Design review of an antibody Fv against a terminase small subunit

The starting design is an antibody Fv that sits across a largely helical face of the terminase small subunit from an unclassified Caudoviricetes virus, with both VH and VL in contact. All structures and binding outcomes described here come from computation, not from measurement.

Target sequence: MINHYARATPNTRQGKLIEKAMEQAVKETAIKHGNYRDRLQAIELLFFEGYSVPKVSMILSFSERTIQRWKIDFVNSVGKNAGF

Starting design: VH: DVQLQESGPSLVKPSQTLSLTCSVTGDSKTFLLWSWIRKFPGNRLEYMGYVDYAGTTDYNPSLKSRISITRDTSKNQYYLDLNSVTTEDTATYYCANDPMSYWGQGTLVTVSA VL: DIVLTQSPATLSVTPGNSVSLSCRASQSVNRRLHWYQQKSHESPRLLIKYADTRASGIPSRFRGRGRGTRFRLSINSVETEDFGMYFCQQLQSNNNTFGGGTKLEIK

Computed backbone of the complex, before any changes:
């Protein structure tokens, strides 16, 4: 669901819900994490460019475990804010 | 695809505030970071700063006392305010997103008495 | 701030020949470096993202490489539409500074 959201957000009730949940998740990332800029770059690469965790790890010079954790953190935040 | 378009005055007097708008249209794609960049005469590019999807900003230290970047999520618009301009602020101003680097067409702003 | 130094400032080439443009960073930017082309009266056009990945629609004659502090953009068999300015930009620090540019001109 979220992996392709950024390419074409449908102008439906469900699409607008996901869009608002993403806004809130970005806000939570900025509040909760001092490294939020690195996290946002990872999120752009993972979900907007569709890069694999290993490729993003290489690009940003963070371990795959770190990139995977940031991926999961963001997905959970979006899901929480969308009521999933 | 996403399209970005800058708008605002082309002529501003010294000591006034330069105010520009970036309007985003096209695909409903959402980007997380939005930047302003300017190009001086002589082809030098200067990164001015960004606003993120949550409204958090970070500015080029050389502009920090004079710059404000804001957004209106309901309008898909991003704004640049640059206070107390001088003739050295004459440049072509661009909005762009990060890291995807979609750029607007640019708007020339001349600061002249 | 991270300073990007591009060299040479001007590079003259006969179409059909190949060139290589340099961008050096004052400190490591890992692979967080983009290359842009800008022709007169146009917006910058993204060529290479994250050191080595061509942007959509960019011909294969453009190739980026490097990491850390040393980066190069290669253009194989330069075509007449390739003349113009080339800039590197780093995305490691929040102030995403640009290099001073290399002008690619016809010899």
């Amino acid at each position: 669901m979220i992996n392709h959201y950024a390419r074409a957000t449908p102008n439906t009730r469900q699409g607008k819900l996901i869009e608002k949940a993403m806004e809130q998740a970005v806000k939570e990332t900025a509040i909760k994490h001092g490294n939020y800029r690195d996290r946002l770059q990872a999120i752009e690469l993972l979900f907007f460019e569709g890069y694999s965790v290993p490729k993003v790890s290489m690009i940003l010079s963070f371990s795959e475990r770190t990139i995977q954790r940031w991926k999961i953190d963001f997905v959970n935040s979006v899901g929480k804010n969308a009521g999933f | 695809d996403v399209q970005l378009q800058e708008s605002g005055p082309s002529l501003v007097k010294p000591s006034q505030t330069l105010s520009l708008t970036c309007s985003v249209t096209g695909d409903s794609k959402t980007f997380l970071l939005w930047s302003w960049i300017r190009k001086f005469p002589g082809n030098r590019l200067e990164y001015m700063g960004y606003v993120d999807y949550a409204g958090t900003t970070d500015y080029n230290p050389s502009l920090k006392s004079r710059i404000s970047i804001t957004r209106d999520t309901s309008k898909n618009q991003y704004y640049l305010d640059l206070n107390s301009v001088t003739t050295e602020d004459t440049a072509t101003y661009y909005c762009a997103n990060d890291p995807m680097s979609y750029w607007g067409q640019g708007t020339l702003v001349t600061v002249s008495a | 701030d991270i300073v990007l130094t591009q060299s040479p400032a001007t590079l003259s080439v006969t179409p059909g020949n190949s060139v290589s443009l340099s961008c050096r960073a004052s400190q490591s930017v890992n692979r967080r470096l983009h290359w842009y082309q800008q022709k007169s009266h146009e917006s910058p056009r993204l060529l290479i993202k994250y050191a080595d990945t061509r942007a959509s629609g960019i011909p294969s004659r453009f190739r980026g490489r490097g990491r850390g502090t040393r980066f190069r953009l290669s253009i194989n068999s330069v075509e007449t539409e390739d003349f113009g300015m080339y800039f590197c930009q780093q995305l490691q620090s929040n102030n995403n500074t640009f290099g001073g540019g290399t002008k690619l001109e016809i010899k």

Numbering runs sequentially along each chain and follows no antibody scheme. Binder residues are marked VH or VL.

VH L32 in CDR-H1 lies against target L40, I43, E44 and F48. In CDR-H2, VH Y53 and VH A54 cover the helix bearing target M22, E23, V26 and K27, while VH P99 in CDR-H3 meets target E44. In CDR-L1, VL R31 rests on target M58 and I59, and VL R32 reaches target D38, Q41 and L60. VL Y50 in CDR-L2 lies over target L45 and I59, beside a salt bridge from VL K49 to target E49.

Swap in VH L32F and the Fv ends up a stronger predicted binder than the starting design. The phenylalanine keeps target L40, E44 and F48, gives up target I43 and reaches target V26. A broad ring probably spans this mostly nonpolar patch better than leucine does. Elsewhere, VH Y53 picks up target F48 and VL D52 forms a salt bridge with target K55, while VH T56 leaves target Y36. This design becomes the current lead.

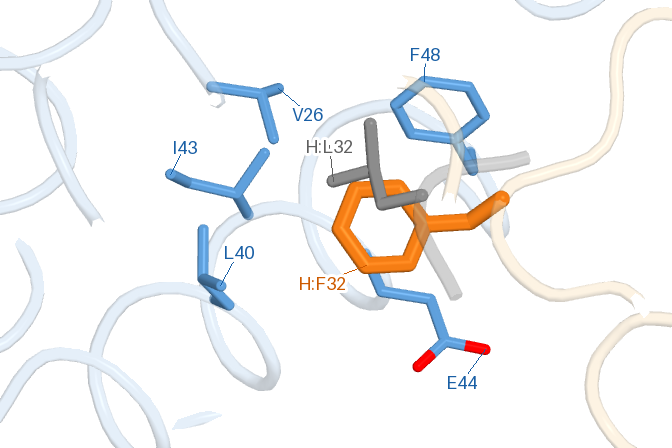
VH L32F among target V26, L40, I43, E44 and F48, with the old side chain in gray, the new one in orange and target residues in blue. The close-ups each come from a single predicted structure, whose polar contacts are dashed; the text counts only contacts that most of the models share.

With VH Y53R in place, the binder is predicted to underperform the current lead. The tyrosine hydrogen-bonds to target Y5 and lies against target M22, E23, V26 and F48. Arginine gains a salt bridge to target E23 and keeps target V26 but loses the rest, and the salt bridge from VH D58 to target R37 also disappears. The new charge pair apparently cannot repay the lost aromatic coverage, so tyrosine stays.

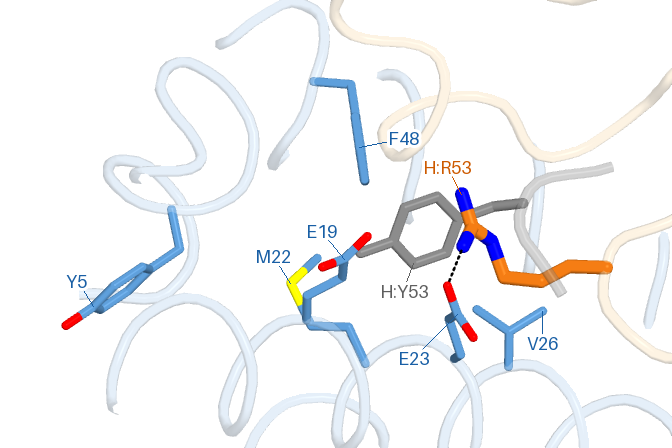
VH Y53R with target Y5, E19, M22, E23, V26 and F48.

If the current lead takes VL R32Y, it is expected to bind the target far less strongly. The arginine forms a salt bridge with target D38 and hydrogen-bonds to target Q41 and the backbone of target L60. The tyrosine design cannot be placed reliably on the target, so its contacts are unknown. A rigid, neutral ring is probably a poor substitute in that polar network, and the replacement is dropped.

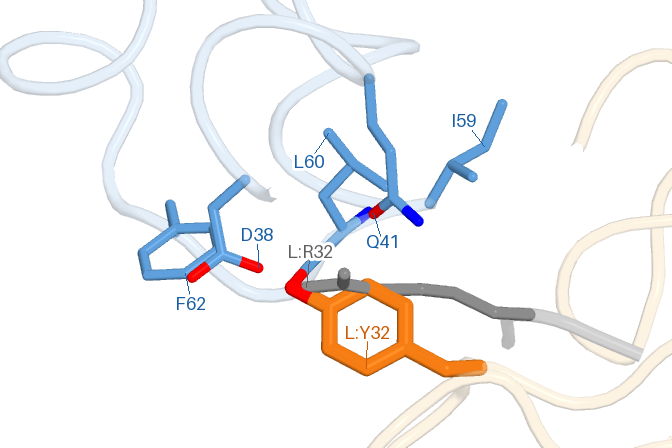
VL R32Y beside target D38, Q41, I59, L60 and F62.

Swap in VH F31V and predicted binding ends up about level with the current lead. Phenylalanine and valine both only graze target F48, which suggests that the ring adds little to the interface here. The current lead keeps its phenylalanine.

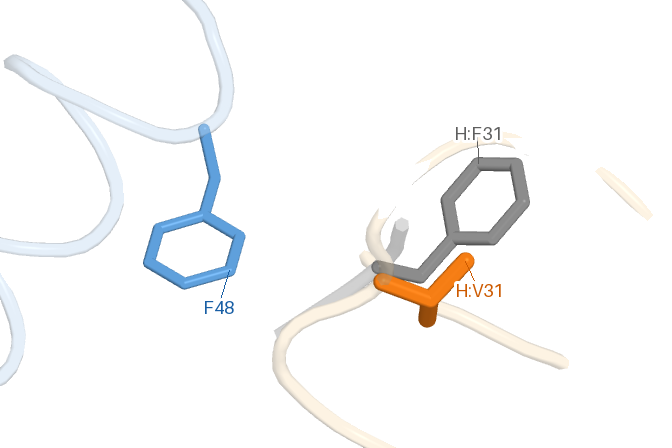
VH F31V next to target F48.

With VH A54G in place, the binder is predicted to outperform the current lead by a wide margin. Alanine presses against target V26 and K27, whereas glycine only skims those residues and target E23. VH T56 gains contact with target A30, and the salt bridge from VL D52 to target K55 is lost. These contacts alone do not explain so large a gain. Removing the methyl group may let CDR-H2 settle against the helix, or allow a backbone turn that suits glycine. This design becomes the current lead, carrying VH L32F and VH A54G.

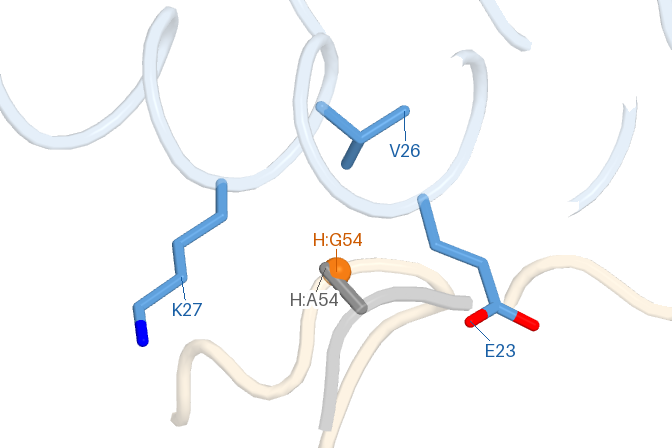
VH A54G facing target E23, V26 and K27.

If this binder receives VH G54F, it is expected to bind far less strongly. Where glycine just brushes the target helix, phenylalanine needs room for a whole ring, and no dependable bound arrangement emerges. Glycine also does better than alanine, so the likely reading is that this spot has little space for a side chain. Glycine is retained.

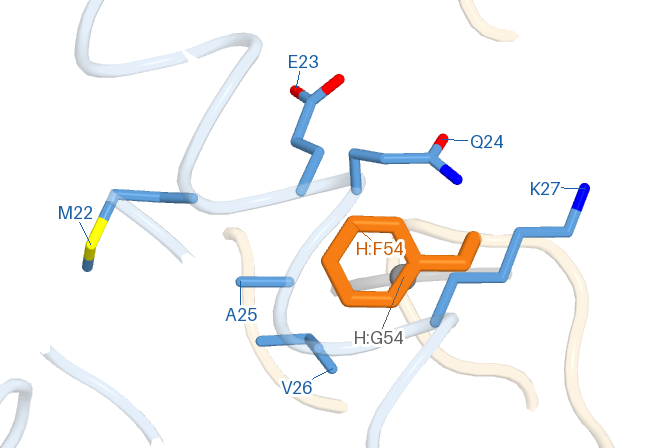
VH G54F laid onto the earlier design's pose, with target M22 through K27.

Swap in VL Y50I and the Fv ends up a much weaker binder in the prediction. In the current lead, the tyrosine lies across target L45, Y51 and I59. The position of the isoleucine design is too uncertain to assign contacts, but a shorter, branched side chain plausibly fails to cover the surface that a flat ring spans. Tyrosine stays.

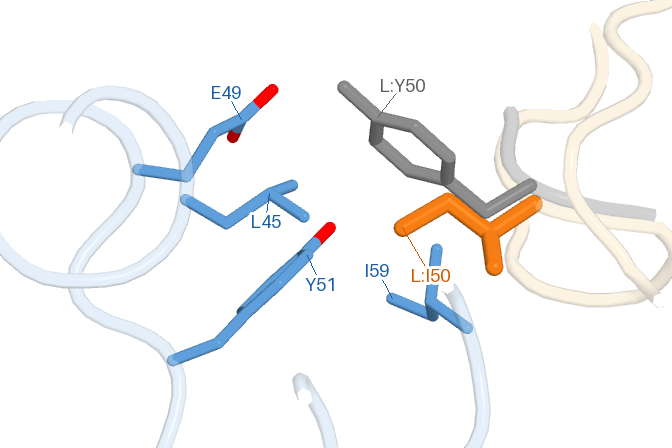
VL Y50I laid onto the earlier design's pose, with target L45, E49, Y51 and I59.

With VH F32R in place, computed binding falls below that of the current lead. Phenylalanine contacts target V26, L40, E44 and F48, while arginine keeps only a glancing contact with target F48 and forms no salt bridge with target E44. New hydrogen bonds to target R37, from VL N96 and the backbone of VL L91, apparently do not compensate. Taken with the leucine result, this suggests that the patch prefers a large nonpolar side chain. Phenylalanine is kept.

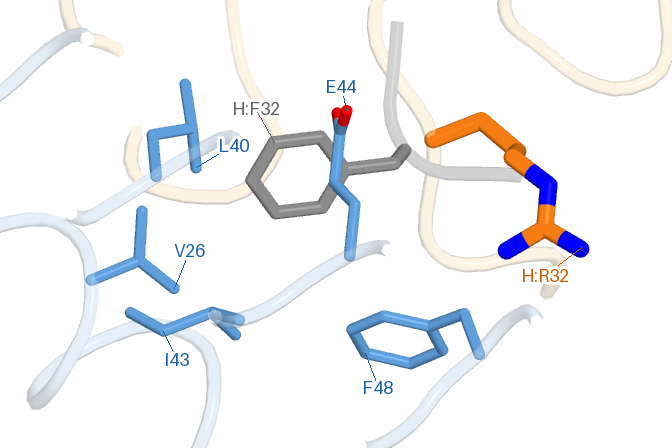
VH F32R among target V26, L40, I43, E44 and F48.

If the current lead takes VL Y50S, its predicted binding is far weaker. No trustworthy complex emerges, and serine is probably too short to replace the ring's contacts with target L45, Y51 and I59. Neither a small hydroxyl-bearing residue nor the nonpolar isoleucine stands in for tyrosine, which points to the size and shape of its ring. The replacement is set aside.

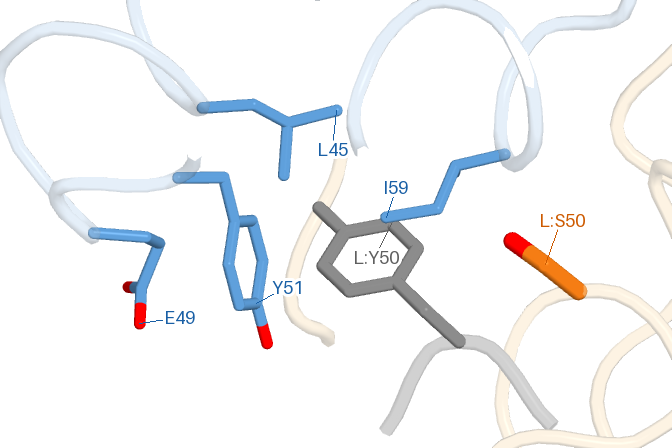
VL Y50S beside target L45, E49, Y51 and I59.

Swap in VH T30G and the Fv ends up a stronger predicted binder. Threonine makes only marginal contact with target F48, and glycine is similarly peripheral to target R7 and F48. The gains appear elsewhere: VH K29 forms a hydrogen bond to target N11, and VH P99 comes against target E44. Glycine may free CDR-H1 to position its neighbors better. The replacement joins VH L32F and VH A54G in the current lead.

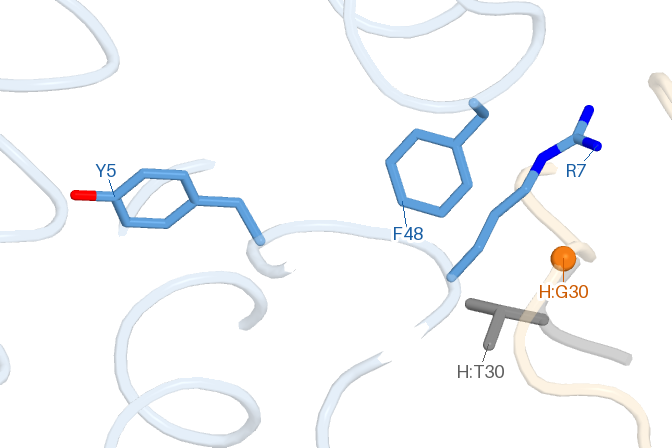
VH T30G near target Y5, R7 and F48.

With VH T56I in place, the binder roughly matches the current lead in predicted strength. Isoleucine keeps the threonine's contact with target A30 and adds target K27, but VH Y53 loses target V26. The gain and loss may cancel, and threonine stays.

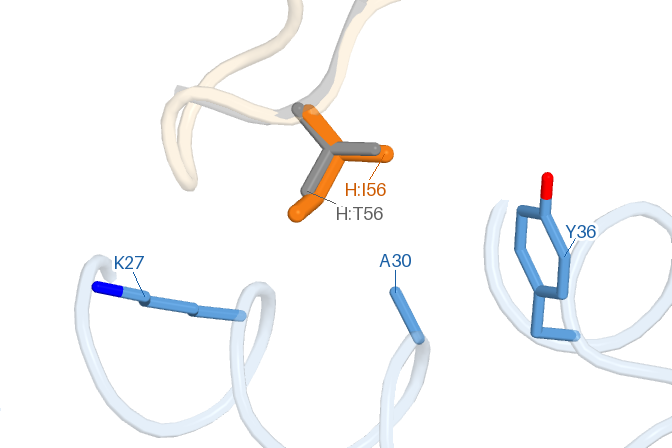
VH T56I with target K27, A30 and Y36.

If the current lead receives VL R32K, it is expected to bind less strongly. Lysine still hydrogen-bonds to target Q41 and lies against target Q41 and L60. However, it loses the salt bridge to target D38 and the hydrogen bond to the backbone of target L60. Positive charge alone therefore seems insufficient, probably because arginine's longer, forked end can engage several partners at once. Arginine is retained.

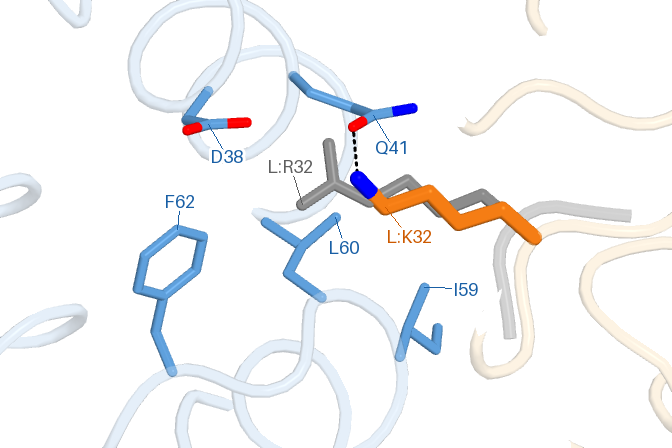
VL R32K beside target D38, Q41, I59, L60 and F62.

Swap in VL R31H and the modelled binder ends up weaker. Like arginine, histidine rests on target M58 and I59, and it even adds a hydrogen bond to the backbone of target M58. The contacts do not explain the decline, although the loss of charge or reach could contribute. The replacement is not carried forward.

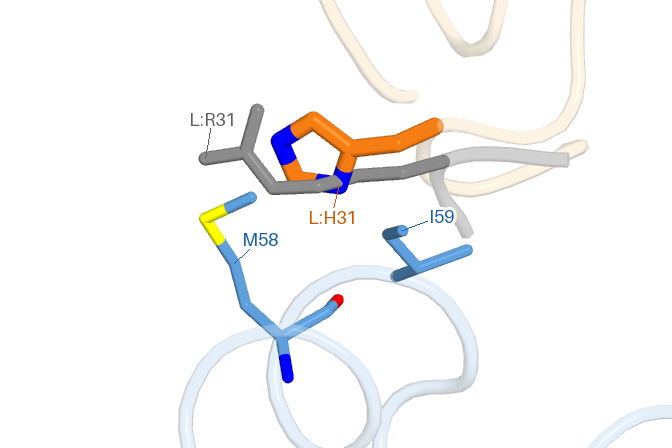
VL R31H against target M58 and I59.

With VH S101G in place, the binder is predicted to underperform the current lead. Neither residue makes a lasting contact with the target from this CDR-H3 position, so any effect is presumably indirect. Glycine might loosen the loop that presents VH P99 to the target. Serine stays.

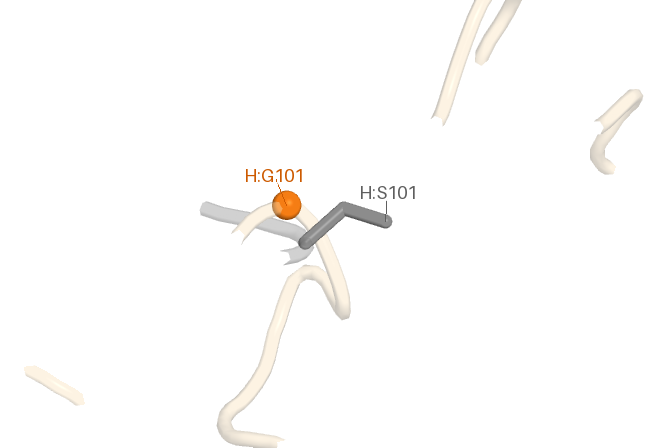
VH S101G, with no target residue close enough to be drawn.

If the current lead takes VH F31Y, it is expected to bind far less strongly. The ring trades a faint contact with target F48 for one with target E44. Around it, VH K29 loses its hydrogen bonds to target N11 and the backbone of target T9, and VH Y53 leaves target F48. There are gains too: VH F32 reaches target M22 and makes a backbone hydrogen bond to target E44, and VH L33 meets target R37. Since valine is tolerated here in an earlier lead, the added length or polarity of the hydroxyl may be shifting CDR-H1 unfavorably. Phenylalanine stays.

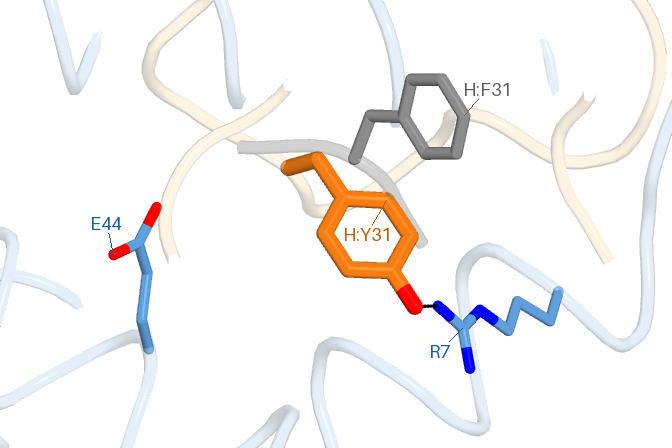
VH F31Y near target R7 and E44.

The best design overall carries VH T30G, VH L32F and VH A54G, with VL unchanged. It is predicted to bind far more strongly than the starting design, and its interface is modelled with confidence.

Final design: VH: DVQLQESGPSLVKPSQTLSLTCSVTGDSKGFFLWSWIRKFPGNRLEYMGYVDYGGTTDYNPSLKSRISITRDTSKNQYYLDLNSVTTEDTATYYCANDPMSYWGQGTLVTVSA VL: DIVLTQSPATLSVTPGNSVSLSCRASQSVNRRLHWYQQKSHESPRLLIKYADTRASGIPSRFRGRGRGTRFRLSINSVETEDFGMYFCQQLQSNNNTFGGGTKLEIK

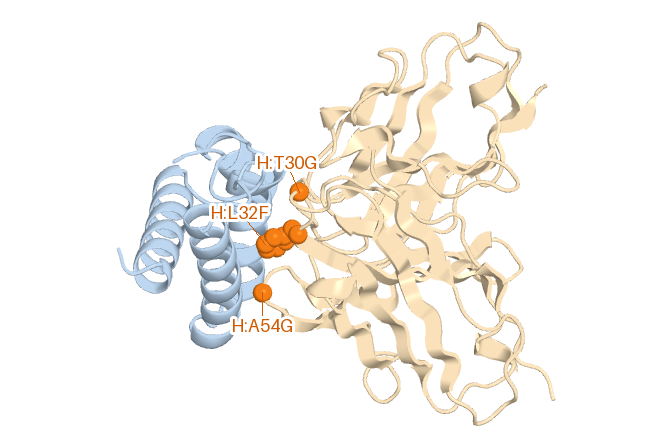
The whole final complex, with the target in pale blue, the binder in pale orange and the replacements VH T30G, VH L32F and VH A54G as orange spheres.

Against this target, the predictions favor aromatic side chains over the nonpolar parts of the helices. VH F32 covers target V26, L40 and F48, VH Y53 covers target M22, V26 and F48, and VL Y50 covers target L45, Y51 and I59. The polar site formed by target D38, Q41 and the L60 backbone favors arginine at VL 32, and arginine also does better than histidine at VL 31. Supporting contacts, not tested by replacement, include salt bridges from VH D58 to target R37 and from VL K49 to target E49, and hydrogen bonds from VH K29 to target T9 and N11.

The predictions also favor glycine at VH 54, where CDR-H2 passes close to a helix, and at VH 30, though not at VH 101. Valine at VH 31 and isoleucine at VH 56 make little difference. The computed results argue against bulk at VH 54, tyrosine at VH 31 or VL 32, isoleucine or serine at VL 50, and trading the rings at VH 32 or VH 53 for arginine, even with a target glutamate close by.